Variants of a helical minibinder against a bacterial EthD domain-containing protein

The surface that the binder covers on this bacterial EthD domain-containing protein is built mainly from a helical stretch near the C-terminus, the loop after it and the strand that follows. Leucine, valine, isoleucine and methionine side chains give it a nonpolar patch, with polar and charged residues alongside.

Target sequence: MARLLVMYRTPEDGTAFDRHYADTHIGLAAKMPGLRSYEISEGAVATPGGPADYRLVAILRFDDMAALKAALSSPEGQAAVEDVGRFATGGVDIYMFDDRPAQA

The binder is an 81-residue miniprotein with three helices, and its starting sequence is: SSPAERREEREAAASARKLAEMKSRQLRRVPEGGGLTEEDAEAALRVIMEEAVRRHPQLFSIFEMVFEMFLDEVVAAIRAQ

This is the structural model for those sequences.
Amino acid sequence: MARLLVMYRTPEDGTAFDRHYADTHIGLAAKMPGLRSYEISEGAVATPGGPADYRLVAILRFDDMAALKAALSSPEGQAAVEDVGRFATGGVDIYMFDDRPAQA
Amino acid sequence: SSPAERREEREAAASARKLAEMKSRQLRRVPEGGGLTEEDAEAALRVIMEEAVRRHPQLFSIFEMVFEMFLDEVVAAIRAQ
């Protein structure tokens, strides 16, 4: 499997961020071809020492890295990427990686 | 959001659309018998990415992702010739 990890830093207006994400962004991202799962953080993002400087963490899963890259390059993926600029006022960190079940 | 914040957000989105438009035009040039090298394509996309990052440094990760994806597509098209 492959994952796209999107970590949105604390925005200037958290209420506006939440509204746009829920009302618009999720729908755009959910249209990406090959998307297997789309999970987001619920409530505060924390560290062991206190709150993290992130508003929301999104985890998207695809069959492999080629499928992930194809999804981001699709018209649907480009629309989702363009939309990030409309609400991610605090910035965003993005990571992509292959994954597997951990085994002893 | 303040009016200034909304303007900044629209400008960042406009910059991302500009990168997408440039990638599309570069891909169309490749089938036409080119003249475009991988170095030329990278240089052109990098100029636009660097301008977008200068205006909106907090969106670096988005601009970097868009740049890498567009460059990969253009390079693949050039090599397929």

All structures and binding outcomes here come from computation, and none has been measured. Each candidate is made from the parent, meaning the best design up to that point, and is compared with it. The first parent is the starting design, which cannot be placed on the target with confidence.

Candidate 1 carries E9T in binder helix 1 and V66I in helix 3. Next to the parent, this variant is predicted to bind the target worse. One substitution trades an acid for a short, branched polar side chain, and the other slightly enlarges a hydrophobic one. Neither design has a reliable placement, so contacts cannot explain the loss.

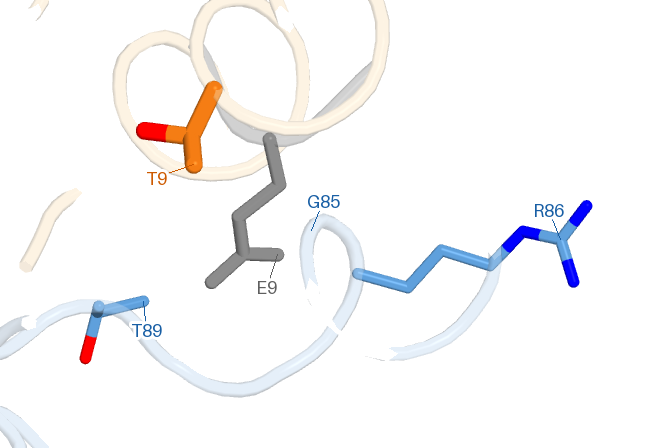
E9T, with the old binder side chain in gray, the new one in orange, and target Gly85, Arg86 and Thr89 in blue. Each close-up shows one of several predicted models, with close polar atoms joined by dashes; the text follows the consensus of the predictions, so the two can differ.

Candidate 2 is Q58M, in the binder loop before helix 3. The thing to know about Q58M is that it weakens the modelled interaction. Methionine has roughly the reach of glutamine without its hydrogen-bonding amide, but the binding mode is too uncertain to say whether that matters.

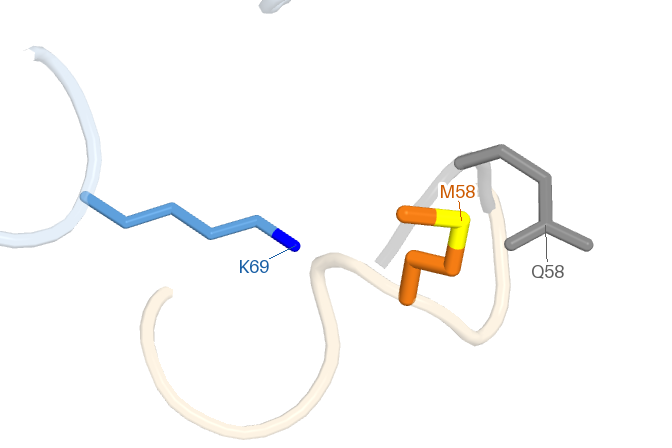
Q58M, with the old binder laid onto the new pose and target Lys69 drawn.

Candidate 3, E9A with M69F, yields a binder that is expected to grip the target less firmly than the parent. Helix 1 loses a charge, and a flexible methionine on helix 3 becomes a rigid aromatic ring. The pose stays unsettled, and the cost could come from either substitution.

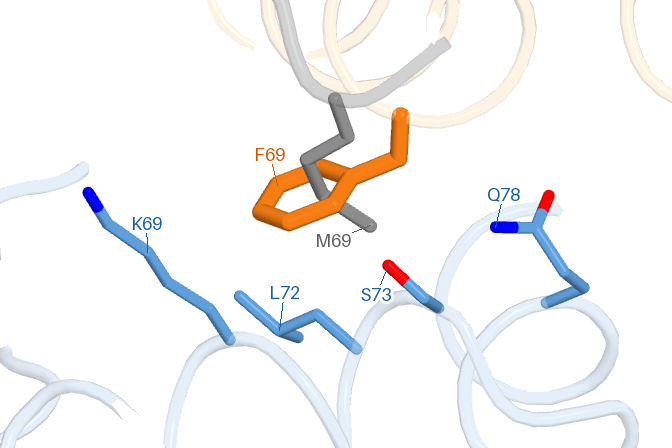
M69F, shown with target Lys69, Leu72, Ser73 and Gln78.

Candidate 4, the Q58D and I62D mutant, should by prediction bind less avidly than the parent. It puts acids in the loop and early in helix 3, the second in place of a hydrophobic side chain. A carboxylate is generally costly to bury, though there are no dependable contacts here to test that explanation.

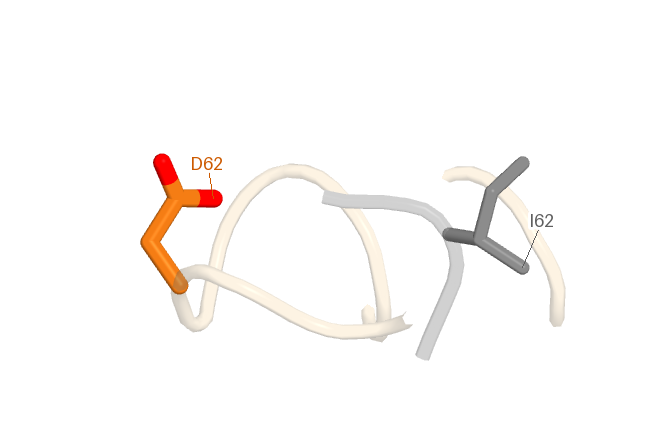
I62D, with the old binder laid onto the new pose and no target residue near enough to draw.

Candidate 5 combines E9K and R17K, both on helix 1. Set beside the parent, it is computed to bind worse. The first reverses a charge, while the second keeps a positive charge but exchanges a guanidinium for an amine. Where these lysines would meet the target is unresolved.

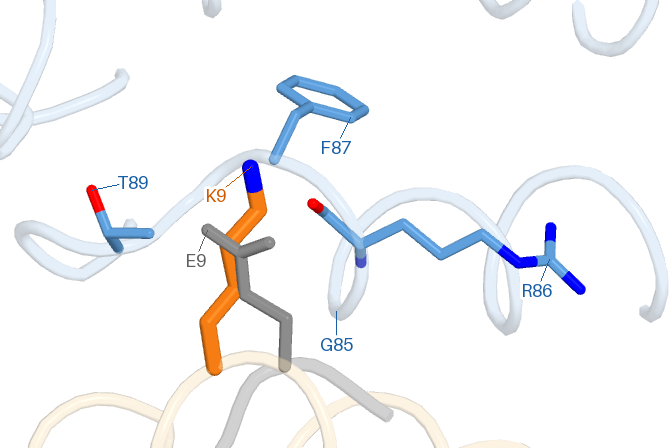
E9K, shown with target Gly85, Arg86, Phe87 and Thr89.

Candidate 6 pairs E9S with M65V, and the thing to note is that the predicted interaction weakens. Both side chains shorten, and serine and valine each favor a helix less than the residues they replace. That may contribute, but no trustworthy pose is available to show a cause.

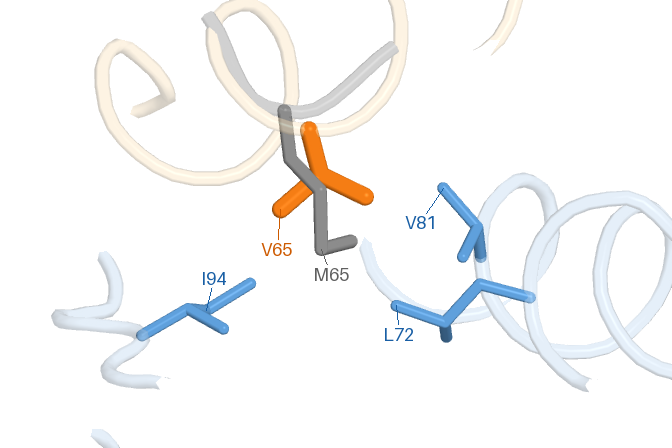
M65V, shown with target Leu72, Val81 and Ile94.

Candidate 7, A16L, gives a binder with a looser predicted grip than the parent. Leucine adds nonpolar bulk to helix 1, and the binder still finds no definite seat. The position may prefer a small side chain, although no contacts show this.

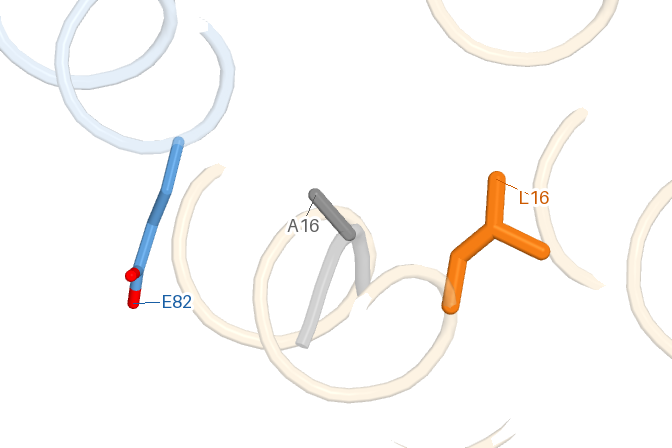
A16L, shown with target Glu82.

Candidate 8, the Q58Y and S61M mutant, is expected to bind less avidly than the parent. Two polar residues around the beginning of helix 3 become larger and more hydrophobic. The placement remains doubtful and the loss unexplained, and the starting design is still the parent.

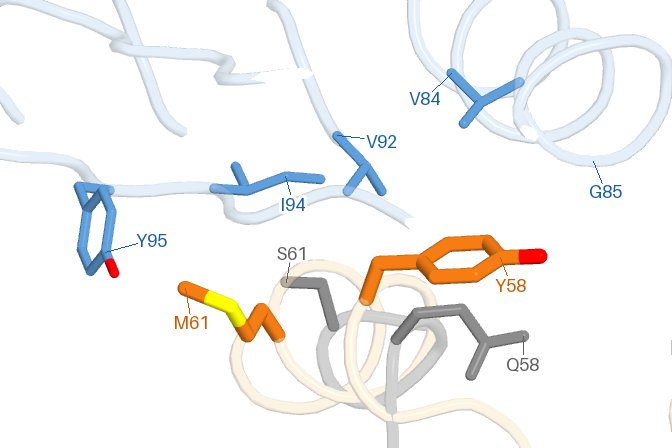
Q58Y and S61M, with the old binder laid onto the new pose and target Val84, Gly85, Val92, Ile94 and Tyr95 drawn.

Candidate 9 is F70Y, on helix 3. Next to the parent, this variant is predicted to bind far better. Phe70 has no assignable partners in the starting design, whereas the binder now takes a defined position, with Tyr70 just grazing target Leu72, Ser73 and Gln78. The only addition is a hydroxyl, which plausibly suits the polar serine and glutamine better than a bare ring does. Such light contact does not explain the size of the gain, but the substitution is made alone and so earns the credit. F70Y is carried forward.

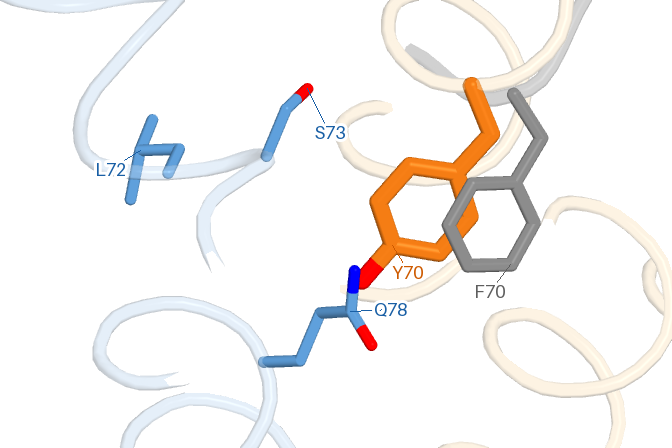
F70Y, shown with target Leu72, Ser73 and Gln78.

Candidate 10 adds I62L and M69V, both on helix 3. The point about this pair is that it strengthens the modelled interaction. Binder Ile62 rests against target Val81, Val84, Val92 and Ile94, and Leu62 keeps all of these but Val92. Binder Val69 lies against target Lys69 and Leu72, as the methionine does in the parent.

The new contacts appear elsewhere on the helix. Binder Ser61 meets target Ile94, binder Tyr70 settles onto target Ser73, and binder Asp72 forms a salt bridge with target Lys69. The reshaped hydrophobic side chains may let the whole helix seat more closely, though their separate effects are unknown. Both substitutions join the parent.

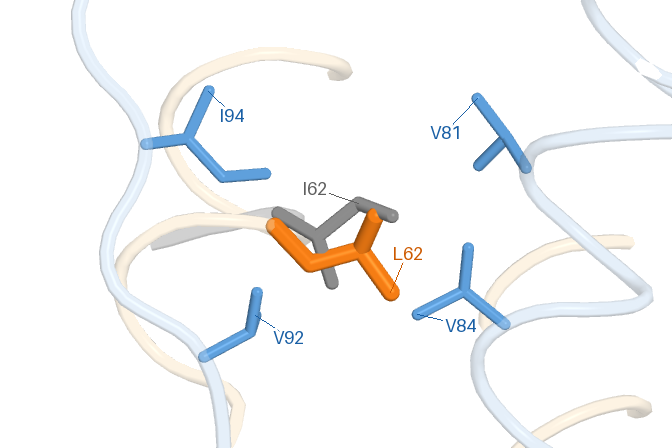
I62L, shown with target Val81, Val84, Val92 and Ile94.

Candidate 11, Q58S, yields a binder that is computed to grip about as firmly as the parent. Binder Gln58 lies over target Gly90 and Gly91 and makes a backbone-to-backbone hydrogen bond with target Val92. Serine gives up the glycine packing but keeps that bond, which needs no particular side chain. Elsewhere, binder Lys23 gains a hydrogen bond to target Gln78. The lost packing appears to be either minor or offset, and the parent keeps Gln58.

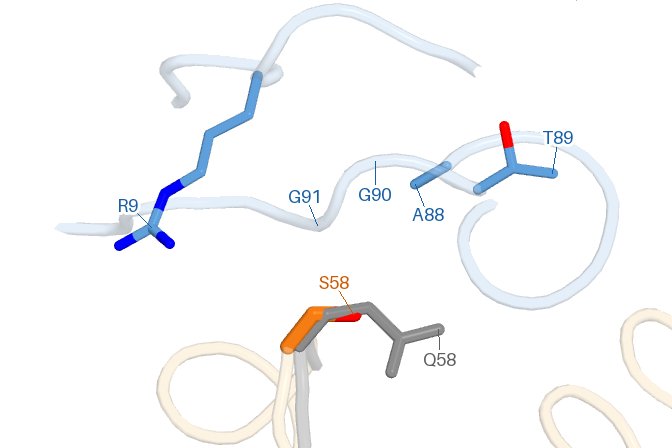
Q58S, shown with target Arg9, Ala88, Thr89, Gly90 and Gly91.

Candidate 12, the E9G and D72E mutant, is predicted to bind more avidly than the parent. Binder Glu9 leans on target Arg86, while Gly9 only brushes target Gly85 and Arg86. On helix 3, Glu72 keeps the salt bridge to target Lys69 and, being a methylene longer than aspartate, also packs against that lysine.

The binder's N-terminus engages too, with a backbone hydrogen bond from Ser1 to target Asp13 and packing between Glu5 and target Glu12. Removing the side chain at position 9 may let helix 1 approach, or the longer acid may supply the gain. The earlier position 9 variants cannot decide this, since each carries a second substitution and lacks a clear pose. Both changes are carried forward.

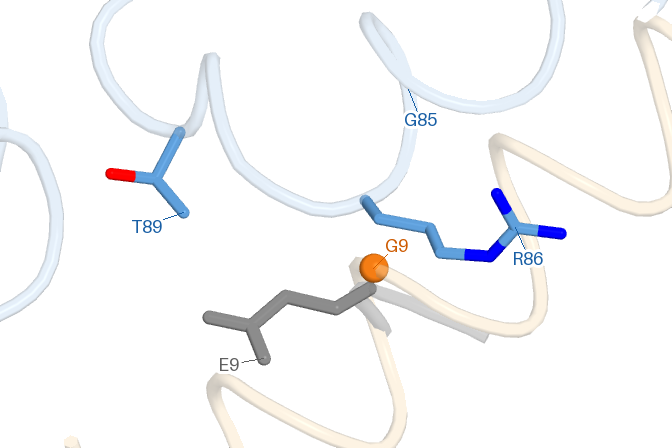
E9G, shown with target Gly85, Arg86 and Thr89.

Candidate 13 carries I48V and Q58R. Compared with the parent, it is modelled to bind about equally well. Binder position 48, on helix 2, has no lasting contact with the target as either residue. Arg58 keeps the backbone bond to target Val92 and the packing on Gly90, loses Gly91, and adds a salt bridge to target Glu12 and a hydrogen bond to the backbone of target Thr89. These polar links may only repay the cost of ordering and desolvating a long side chain. The parent is unchanged.

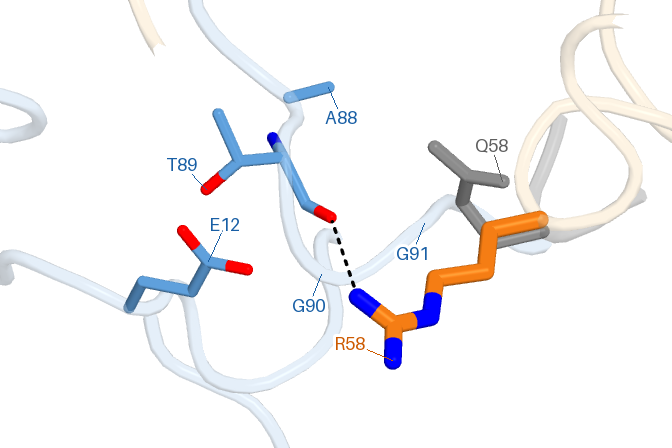
Q58R, shown with target Glu12, Ala88, Thr89, Gly90 and Gly91.

Candidate 14 is R17N, on helix 1. The thing to know here is that the predicted interaction is left much as it is. Binder Arg17 packs against target Glu82 and forms a salt bridge with it, but also sits near the positive charge of target Arg86. Asn17 scarcely reaches Glu82, and binder Lys23 picks up a hydrogen bond to target Gln78. Losing an attraction and a repulsion together may roughly cancel. Arg17 stays.

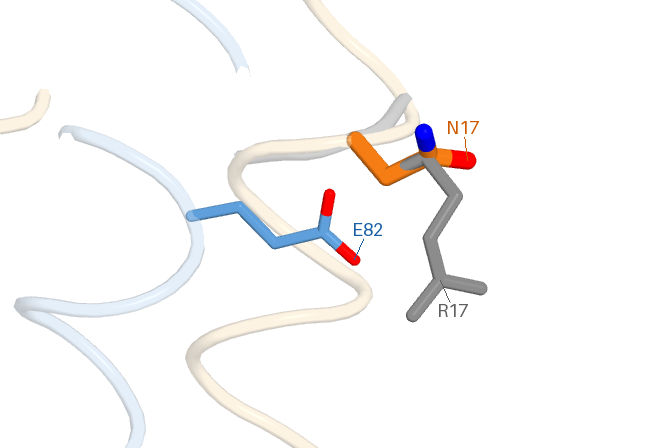
R17N, shown with target Glu82.

Candidate 15, E5N with V66F, produces a binder expected to grip far less firmly than the parent. In the parent, binder Glu5 touches target Glu12 and Thr89 and hydrogen-bonds to the threonine, despite the nearby negative charges of target Glu12 and Asp13. Binder Val66 sits against target Val81. The variant can no longer be placed reliably. A phenyl ring may be too large beside Val81, which would fit the predicted loss in the candidate containing V66I. Neither enlargement is tested alone, however, and losing Glu5 may also matter. Both substitutions are dropped.

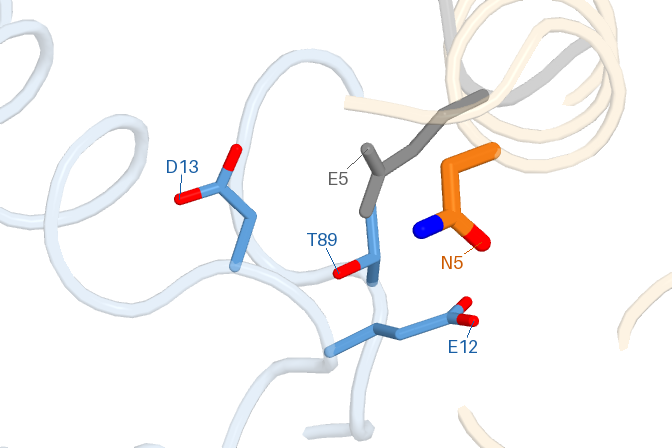
E5N, shown with target Glu12, Asp13 and Thr89.

Candidate 16, the A16S and E72Y mutant, should by prediction bind much as the parent does. Binder Ser16 remains small and rests on target Glu82 as alanine does. Tyr72 retains the packing on target Lys69 without the salt bridge. Binder Lys23 also loses a hydrogen bond to target Ser73, and binder Leu62 loses its contact with target Val81. The contacts do not explain why these losses cost so little, though a ring lying against the lysine might compensate. Neither substitution is kept.

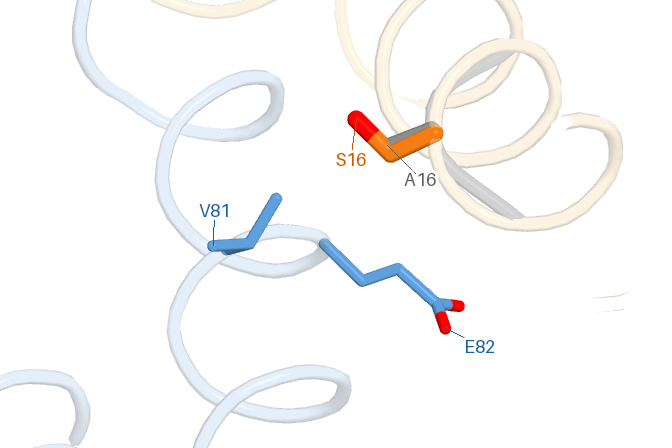
A16S, shown with target Val81 and Glu82.

The best design overall is candidate 12, which differs from the start by E9G, I62L, M69V, F70Y and D72E. It is predicted to bind far better than the starting design, and its interface is modelled with confidence.

Final sequence: SSPAERREGREAAASARKLAEMKSRQLRRVPEGGGLTEEDAEAALRVIMEEAVRRHPQLFSLFEMVFEVYLEEVVAAIRAQ

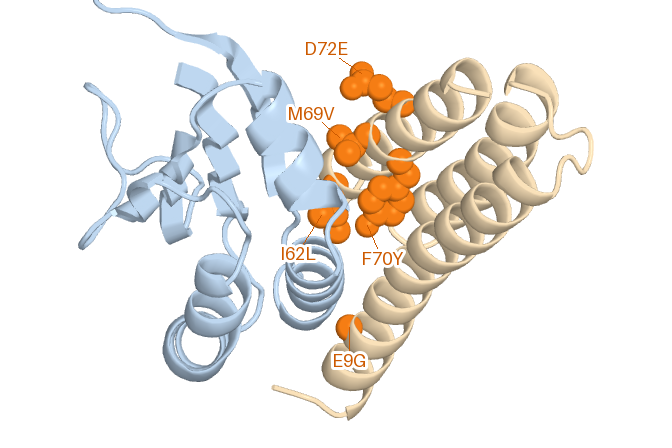
The whole final complex, with the target in pale blue, the binder in pale orange, and the side chains that differ from the start as orange spheres.

The predictions favor a binder that lays medium-sized hydrophobic side chains from helix 3 across the target's nonpolar patch. Binder Leu62 covers target Val81, Val84 and Ile94, and binder Met65 covers target Leu72, Ile94 and Met96. Binder Val66 meets target Val81, and binder Val69 meets target Lys69 and Leu72. Beside target Ser73 and Gln78, tyrosine is strongly favored over phenylalanine at binder position 70, the only gain traced to a single substitution. Binder Lys23 and Glu73 add hydrogen bonds to target Ser73, and position 72 appears to suit a side chain long enough to pack on target Lys69, whether glutamate or tyrosine.

Along helix 1, the favored design has glycine at position 9 and alanines at 12, 13, 16 and 20, small residues facing the target helix from Gln78 to Arg86, while binder Ser1 and Glu5 reach the target loops. Binder position 58 supplies a backbone hydrogen bond to target Val92 and, once the binder is seated, accepts glutamine, serine or arginine. Salt bridges gained or lost at binder positions 17, 58 and 72 come with little predicted change.

The predictions disfavor leucine at binder position 16 and methionine at 58, at least in the starting design. With less certainty, because each comes with a second substitution, they also argue against an acid at 62, a shorter side chain at 65, added bulk at 66 or 69, and asparagine in place of Glu5.